# Designing a minibinder against a Xanthomonadaceae glyoxalase-family protein

The target is a glyoxalase/fosfomycin resistance/dioxygenase domain-containing protein from Xanthomonadaceae.

Target sequence: MHITPYLYFEGTCCAAFAHYQRVLGGELMLTTYAQMPPHAGSQVAIDAAAADLVMHVTLAGSDGPRLMGSDMPPGQRLQGAKPVSVGLGFDDTLEAERAYAALAEGGQVQMPFGETFWAEGFGMCTDRFGIQWLVNGRDRSL

Starting binder sequence: SPRELIEPVVLEVPVKTEKIAERIADDISERVIEVSGGEITSADIAILKEGKSYIIHIWLYKN

Predicted complex (target, then binder):
């Protein structure tokens, strides 16, 4: 089982992760919105004033990724304030299913836990405390 | 008309190709939109390769 926090910011992601690197150590891998090629069908607008916003950053240690973060896309805000989401990866899909069910209790379901083509089970929920969880059972061989 | 960002979604997938990561992103987006019952109407997707994995970003909007 592994846990990966995803931290969301409104323009301060770069400064925050520079600080976290100083405190925790590790290496930063950072991509700005200016470095992101347009995806087919995408409507994410990039202007020069927002080009240095962080699209994705990973703080990684010798044991792999520890924290990830991003700024909201240019011109967007965190409305309803979910400044973090948490990824859970399990080797045992039954444990993943039990964890998902417990986390989803009293909360909201974005994607019910179930089979996908890439995982024996995957689901997305917001718990009763307002934290989003992405729960992955065992990966399928693709 | 301007879209309101409802929720960012980020996940790491240990798949072999960007094309598989794109299919995962599409599958999640379609299902989340369907389950939302109209609260989410569209998504934008970006895929980054990071080591042996891909990082999927999905931005979920209401029009």
């Amino acid at each position: 089982m592994h846990i990966t926090p995803y931290l969301y910011f409104e323009g301060t992601c770069c400064a925050a992760f520079a600080h976290y690197q100083r405190v925790l150590g590790g290496e930063l891998m950072l991509t700005t919105y200016a470095q992101m090629p347009p995806h087919a069908g995408s409507q994410v607008a990039i202007d020069a004033a927002a080009a240095d916003l962080v699209m994705h950053v990973t703080l990684a240690g010798s044991d792999g990724p520890r924290l990830m973060g991003s700024d909201m896309p240019p011109g967007q805000r965190l409305q309803g304030a979910k400044p973090v989401s948490v990824g859970l990866g399990f080797d045992d899909t039954l444990e993943a299913e039990r964890a998902y069910a417990a986390l989803a209790e009293g909360g909201q379901v974005q994607m019910p836990f179930g089979e996908t083509f890439w995982a024996e089970g995957f689901g997305m929920c917001t718990d009763r405390f307002g934290i989003q969880w992405l729960v992955n059972g065992r990966d399928r061989s693709l | 008309s301007p879209r309101e960002l409802i929720e960012p979604v980020v996940l790491e997938v240990p798949v072999k190709t960007e094309k598989i990561a794109e299919r995962i992103a599409d599958d999640i987006s379609e299902r989340v939109i369907e389950v939302s019952g109209g609260e989410i109407t569209s998504a934008d997707i970006a895929i980054l390769k990071e080591g042996k994995s891909y990082i999927i970003h999905i931005w979920l909007y209401k029009n």

All structures here are computed rather than measured, so read every effect on binding as a prediction.

## Glu7 to Ala

Q: Is the variant with the binder's Glu7 changed to Ala predicted to outperform the starting design?

A: No, it underperforms. Glu7, on the binder's first strand, forms a salt bridge with the target's Lys82 and both packs against and hydrogen-bonds to its Gln132. Ala keeps no stable contact, probably because it is too short. The starting design remains the baseline, the best design so far.

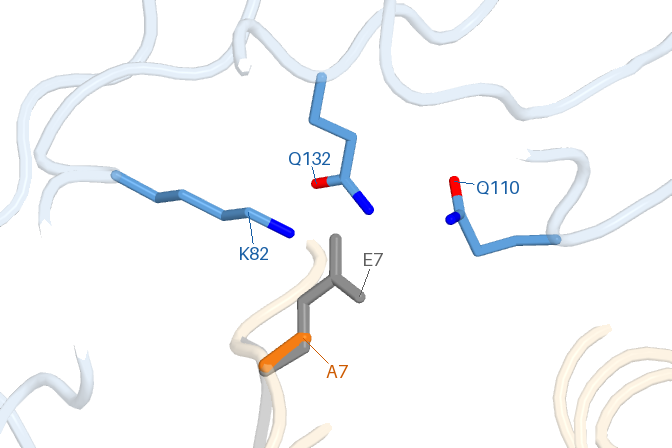
Glu7 to Ala near the target's Lys82, Gln110 and Gln132, with the old side chain in gray, the new one in orange and target residues in blue. Here and below, any dashes link polar atoms that lie close in one sampled model; some don't hold up in repeat predictions, and the text doesn't count them.

## Trp59 to Ile

Q: For predicted binding, is Trp59 to Ile an upgrade or a downgrade?

A: A downgrade. From the third strand, Trp59 lies against the target's Tyr33, Met36, Val44 and Pro73. Ile reaches only Pro73, suggesting that this hydrophobic patch needs a broad side chain to span it. Trp59 stays.

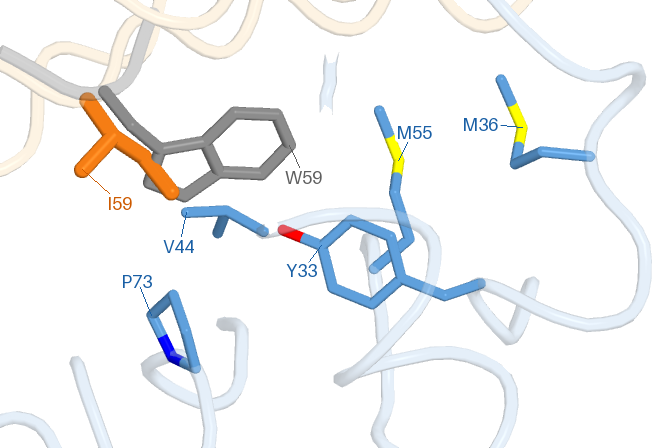
Trp59 to Ile among the target's Tyr33, Met36, Val44 and Pro73.

## Arg31 to Glu

Q: What does Arg31 to Glu do to predicted affinity?

A: It lowers it, so Arg31 stays. Both side chains rest on the target's Met111 from the binder's helix, and the contacts do not explain the loss. The reversed charge or shorter side chain may be responsible.

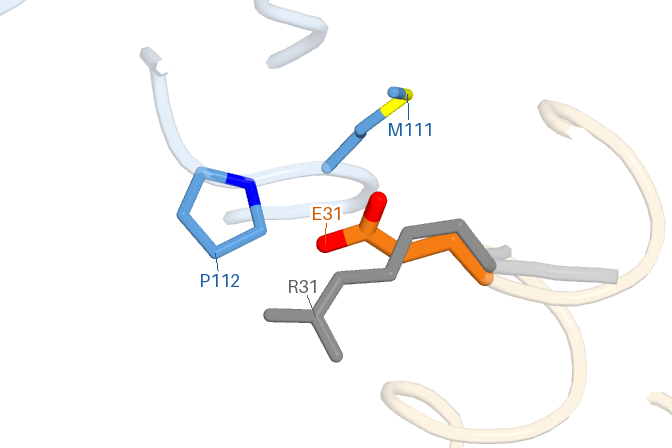
Arg31 to Glu beside the target's Met111 and Pro112.

## Glu18 to Val and Ala46 to Gly

Q: Is the variant combining Glu18 to Val with Ala46 to Gly expected to outperform the baseline?

A: Yes, and it becomes the new baseline. Helix position 18 has no lasting target contact with either residue. On the second strand, Ala46 packs against the target's Met36, whereas Gly only grazes Met36, His39 and Met55. Removing the methyl group may ease a tight fit, but this variant alone cannot separate the two changes.

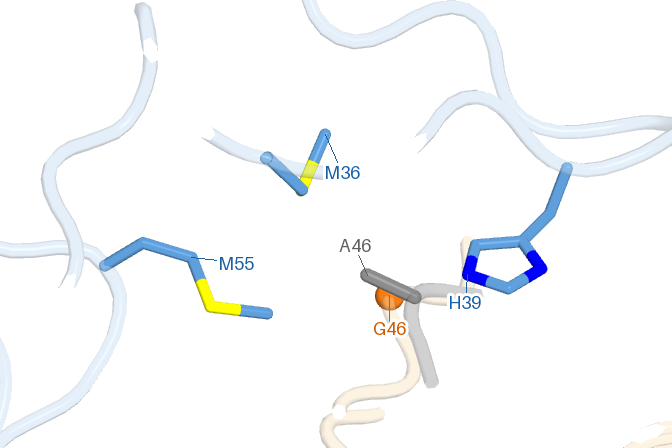
Ala46 to Gly near the target's Met36, His39 and Met55.

## Leu5 to Asn

Q: Is Leu5 to Asn a predicted upgrade or downgrade?

A: A large downgrade, so Leu5 stays. This first-strand residue packs against the target's Met72 and Gln76 and makes a backbone hydrogen bond to Gln76. Asn merely brushes Gln76 and Arg77. Nearby, the binder's Glu4 loses the target's Gln79, and Glu7 loses its hydrogen bond to Gln132. The hydrophobic Leu probably anchors this whole stretch.

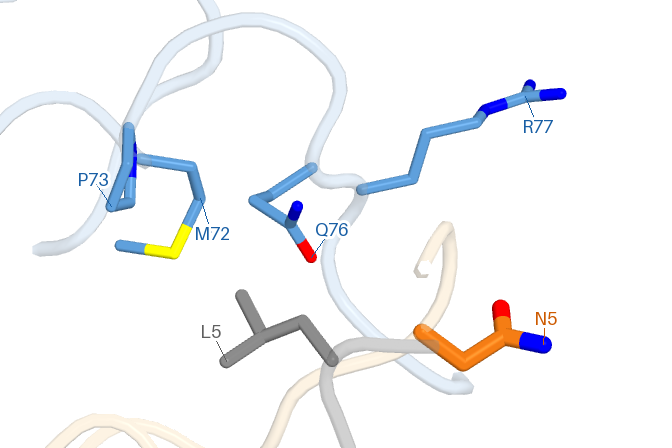
Leu5 to Asn near the target's Met72, Gln76 and Arg77.

## Arg3 to Ser

Q: How does Arg3 to Ser affect modeled affinity?

A: It leaves it about the same. Arg3, in the loop before the first strand, makes a backbone hydrogen bond to the target's Gln76, a residue that Ser hardly touches. That bond seems to matter little. The baseline keeps Arg3.

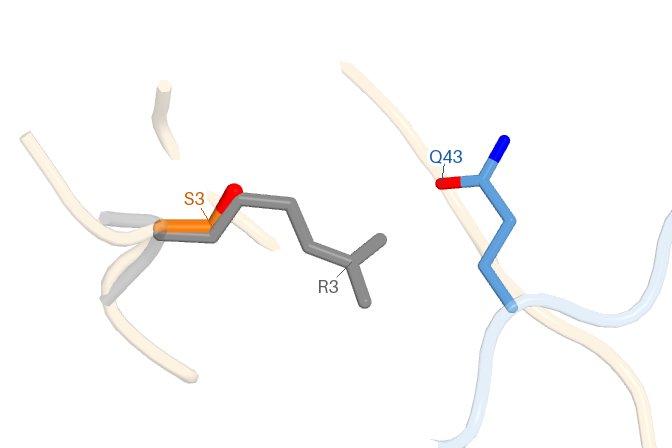
Arg3 to Ser with the target's Gln43.

## Gly46 to Phe

Q: Is the Gly46 to Phe variant predicted to beat the baseline?

A: No, it falls behind, and Gly46 stays. Phe replaces Gly's glancing contacts with packing against the target's Tyr33, Pro37, Pro38, Val44 and Met55, and the binder gains a few contacts elsewhere. However, the binder's Trp59 loses Tyr33, Pro8 loses Met72, and Leu5 loses its backbone bond to Gln76. The ring apparently makes room by disturbing the existing fit.

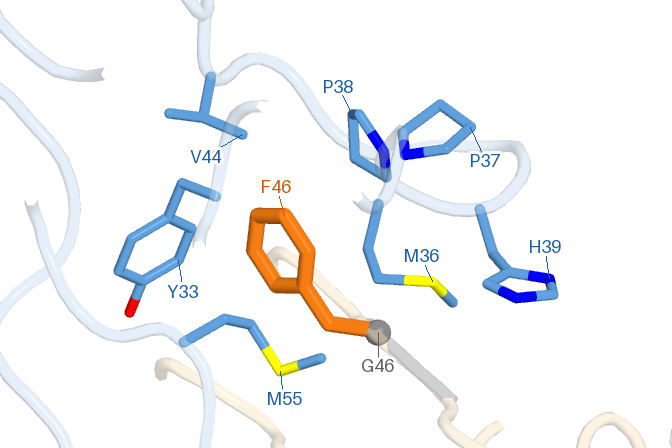
Gly46 to Phe among the target's Tyr33, Pro37, Pro38, Val44 and Met55.

## Glu4 to Met and Val9 to Ile

Q: Taken together, are Glu4 to Met and Val9 to Ile a predicted upgrade or downgrade?

A: A downgrade, and neither is kept. Both sit on the first strand. Glu4 packs against the target's Gln79, while Met only skims Gln76. Ile9 preserves Val's contact with the target's Met124, but the binder's Val32 loses its own, perhaps through crowding. Either change could account for the loss.

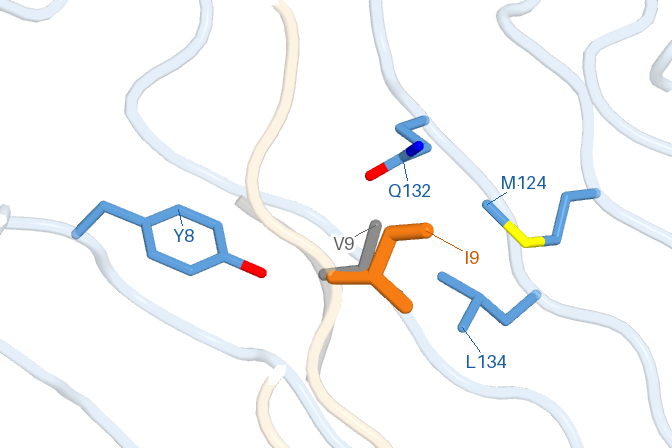
Val9 to Ile near the target's Tyr8, Met124, Gln132 and Leu134.

## Val32 to Phe

Q: What does Val32 to Phe do to computed affinity?

A: It lowers it sharply, so Val32 stays. Val rests on the target's Met124 from the helix, and Phe extends that contact to Gln110 and Met111. Touching more residues does not ensure a better fit: the ring is probably too bulky for the space between helix and target.

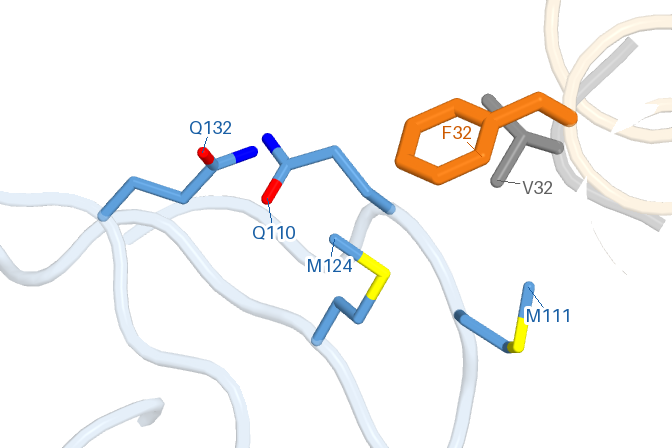
Val32 to Phe beside the target's Gln110, Met111 and Met124.

## Gly46 to Ala

Q: Is the Gly46 to Ala variant expected to outperform the baseline?

A: No, it underperforms, although Ala restores the packing on the target's Met36. Because Val18 is still present, this reversal isolates position 46 and shows that Gly helps. With Ala and Phe both worse, the site seems to favor having no side chain, for reasons of space or backbone flexibility. Gly46 stays.

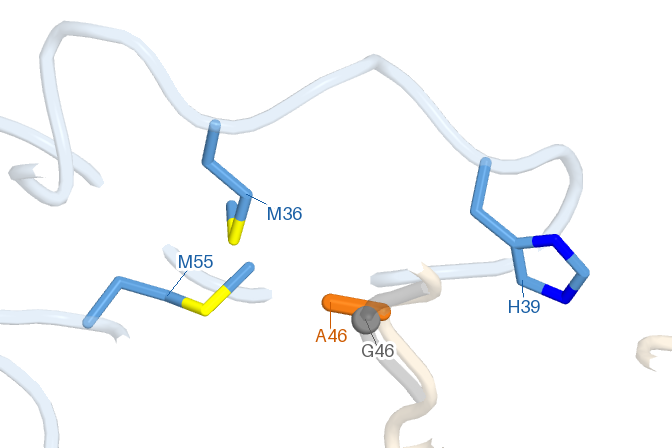
Gly46 to Ala near the target's Met36, His39 and Met55.

## Ile24 to Leu

Q: For modeled binding, is Ile24 to Leu an upgrade or a downgrade?

A: A steep downgrade. Ile24, on the helix, packs against the target's Phe117 and Trp118, and Leu holds no steady contact at all. The two residues are equal in size and both hydrophobic, so Ile's branching close to the backbone is probably what fits these aromatic rings. Ile24 stays.

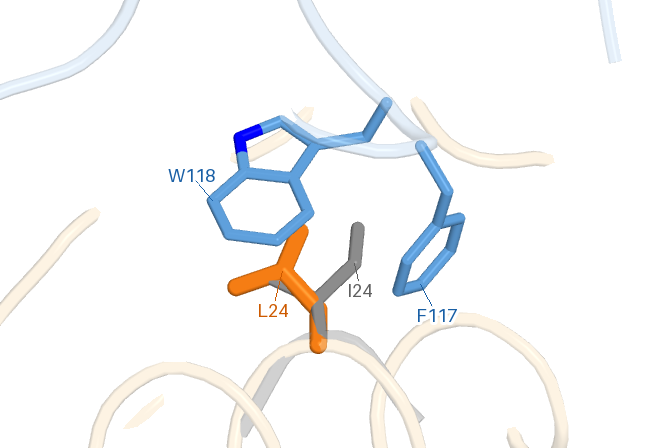
Ile24 to Leu beside the target's Phe117 and Trp118.

## Asp27 to Ser and Leu48 to Phe

Q: What do Asp27 to Ser and Leu48 to Phe together do to predicted affinity?

A: They lower it greatly, and neither is kept. In the baseline, Asp27 on the helix touches the target's Phe117, while Leu48 on the second strand packs against its Thr31, Pro37 and His56. The variant cannot be placed reliably on the target, so its contacts are unknown. Crowding by Phe is plausible, but the loss cannot be assigned to either change.

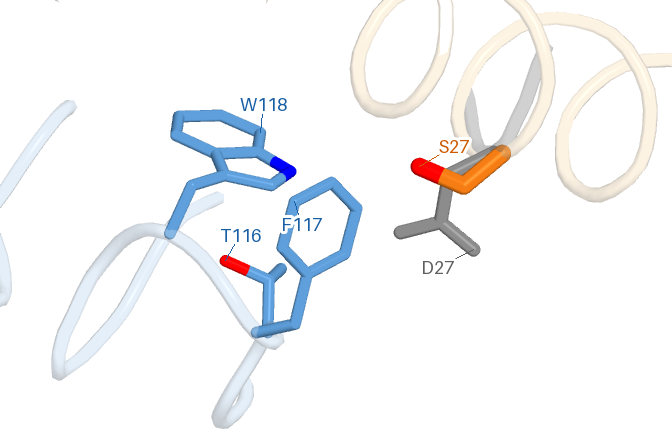
Asp27 to Ser near the target's Thr116, Phe117 and Trp118, with the variant laid onto the earlier design's pose.

## Glu7 to Leu

Q: Is the Glu7 to Leu variant predicted to outperform the baseline?

A: Yes, and it becomes the baseline. By this point Glu7 hydrogen-bonds to and packs against the target's Gln132, without the Lys82 salt bridge. Leu gives up the hydrogen bond but packs against both Gln110 and Gln132. Given the loss with Ala, the position seems to need enough side chain to reach these glutamines more than it needs a charge.

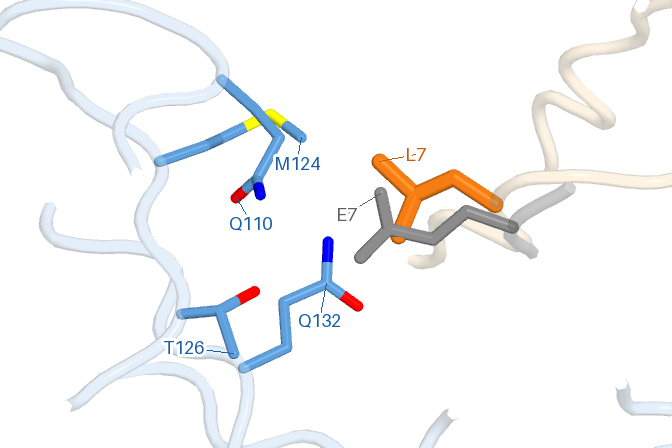
Glu7 to Leu near the target's Gln110, Met124 and Gln132.

## Ile45 to Val

Q: Is Ile45 to Val an upgrade or a downgrade in predicted binding?

A: Neither; it is a sideways move. Both residues pack against the target's His39 from the second strand, so Ile's extra carbon appears to add little. The baseline keeps Ile45.

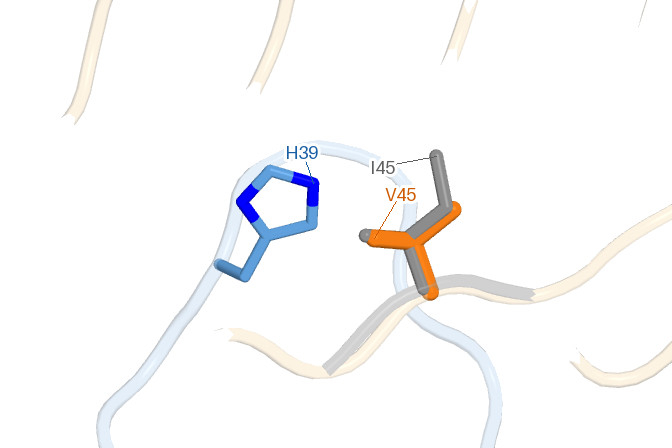
Ile45 to Val beside the target's His39.

## Arg3 to Ala

Q: What does Arg3 to Ala do to expected affinity?

A: It leaves it essentially unchanged. Ala retains the backbone hydrogen bond to the target's Gln76, though the binder's Glu22 loses contact with the target's His39. As with Ser, the side chain at this loop position appears unimportant. Arg3 stays.

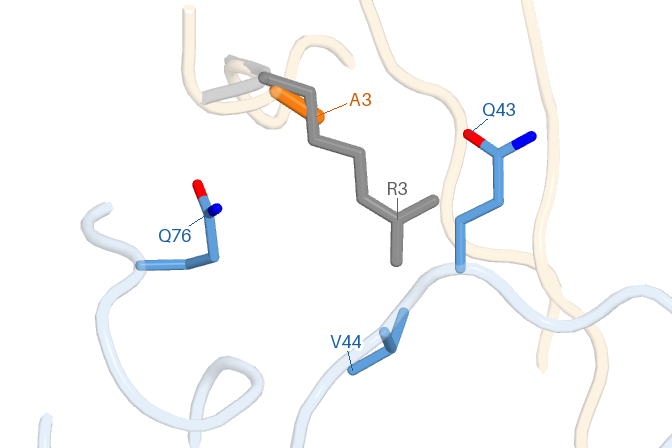
Arg3 to Ala with the target's Gln43, Val44 and Gln76.

## Val10 to Thr

Q: Is the Val10 to Thr variant predicted to do better than the baseline?

A: Yes, and it is carried forward. Val10, on the first strand, packs against the target's Tyr6 and Tyr8. Thr has nearly the same shape, keeps the Tyr6 contact and hydrogen-bonds to Tyr8. Its hydroxyl probably suits the polar edge of that tyrosine. Elsewhere, the binder's Val32 gains the target's Gln110, and Arg3 loses its backbone bond to Gln76.

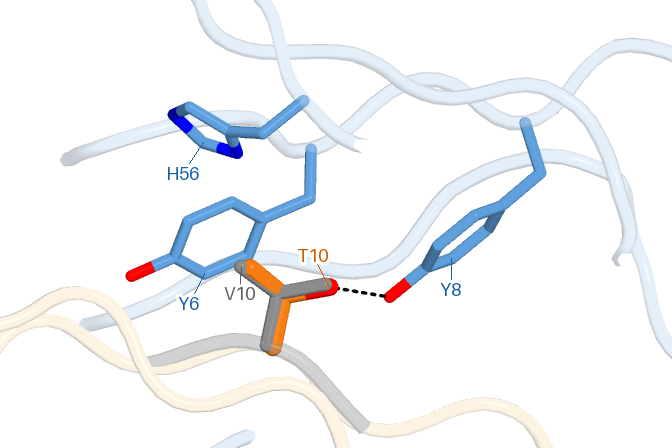
Val10 to Thr near the target's Tyr6, Tyr8 and His56.

## Asp27 to Tyr and Val35 to Met

Q: Are Asp27 to Tyr and Val35 to Met together a predicted upgrade or downgrade?

A: Neither; the variant is about level with the baseline and is not adopted. Both changes are on the helix. Asp27 now touches the target's Trp118, and Tyr adds Met111 and Phe117. Met35 trades Val's contact with Gln110 for Pro112, while the binder's Ile28 loses Met111. Gains and losses may cancel, but the separate effects are unknown.

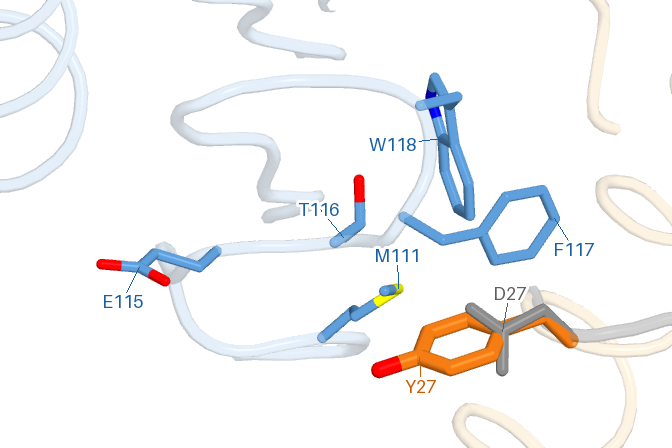
Asp27 to Tyr near the target's Met111, Phe117 and Trp118.

## Leu11 to Asn

Q: How does Leu11 to Asn affect predicted affinity?

A: It lowers it, so Leu11 stays. Leu packs against the target's Phe122 from the first strand. Asn keeps that contact, adds Leu134 and hydrogen-bonds to Asn136, but the binder's Leu5, Pro8 and Ile45 lose the target's Met72, Leu78 and His39, respectively. The new bond probably cannot repay the cost of placing an amide in largely hydrophobic surroundings.

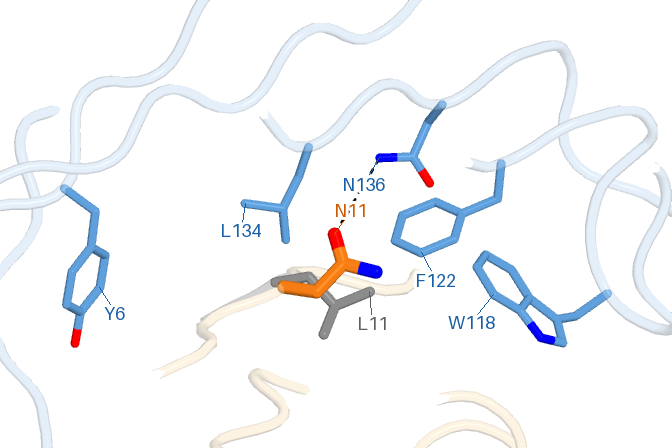
Leu11 to Asn near the target's Phe122, Leu134 and Asn136.

## The resulting design

The best design carries Glu7 to Leu, Val10 to Thr, Glu18 to Val and Ala46 to Gly. It is predicted to bind far better than the starting design, and its interface is modeled with confidence.

Final binder sequence: SPRELILPVTLEVPVKTVKIAERIADDISERVIEVSGGEITSADIGILKEGKSYIIHIWLYKN

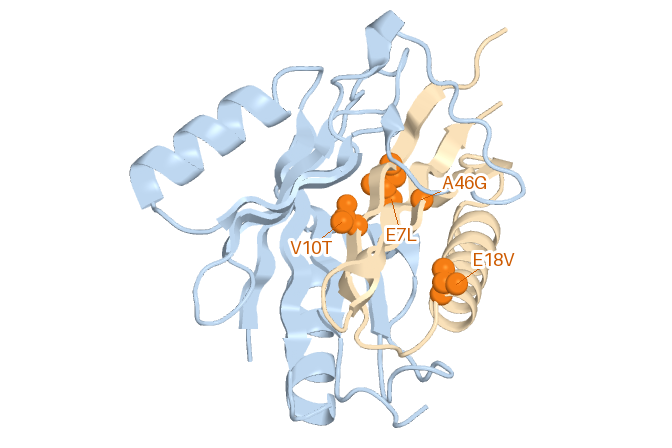
The final complex, with the target in pale blue, the binder in pale orange and side chains that differ from the start as orange spheres.

## What this target wants from a binder

On the binder's first strand, the predictions favor Leu5 against the target's Met72 and Gln76, Leu7 against Gln110 and Gln132, and Leu11 against Phe122. Among these hydrophobic residues, Thr10 supplies a useful hydroxyl to the target's Tyr8.

On the helix, they favor close shape matching: Ile24 against the target's Phe117 and Trp118, and a compact Val32 against Met124. Arg is preferred to Glu at position 31, beside the target's Met111.

On the remaining strands, they favor Gly46 and the broad ring of Trp59, which covers the target's Tyr33, Val44 and Pro73. The binder's Ile28, Glu50, Ile55 and His57 also contact the target, but their preferences are untested. Position 3 tolerates small residues, and position 45 accepts Ile or Val.

The predictions argue against Asn at binder positions 5 and 11, shrinking 7 or 59, swapping Ile24 for Leu, and adding bulk at 32 or 46. Extra contacts alone are a poor guide, since several variants gain them and still lose predicted affinity.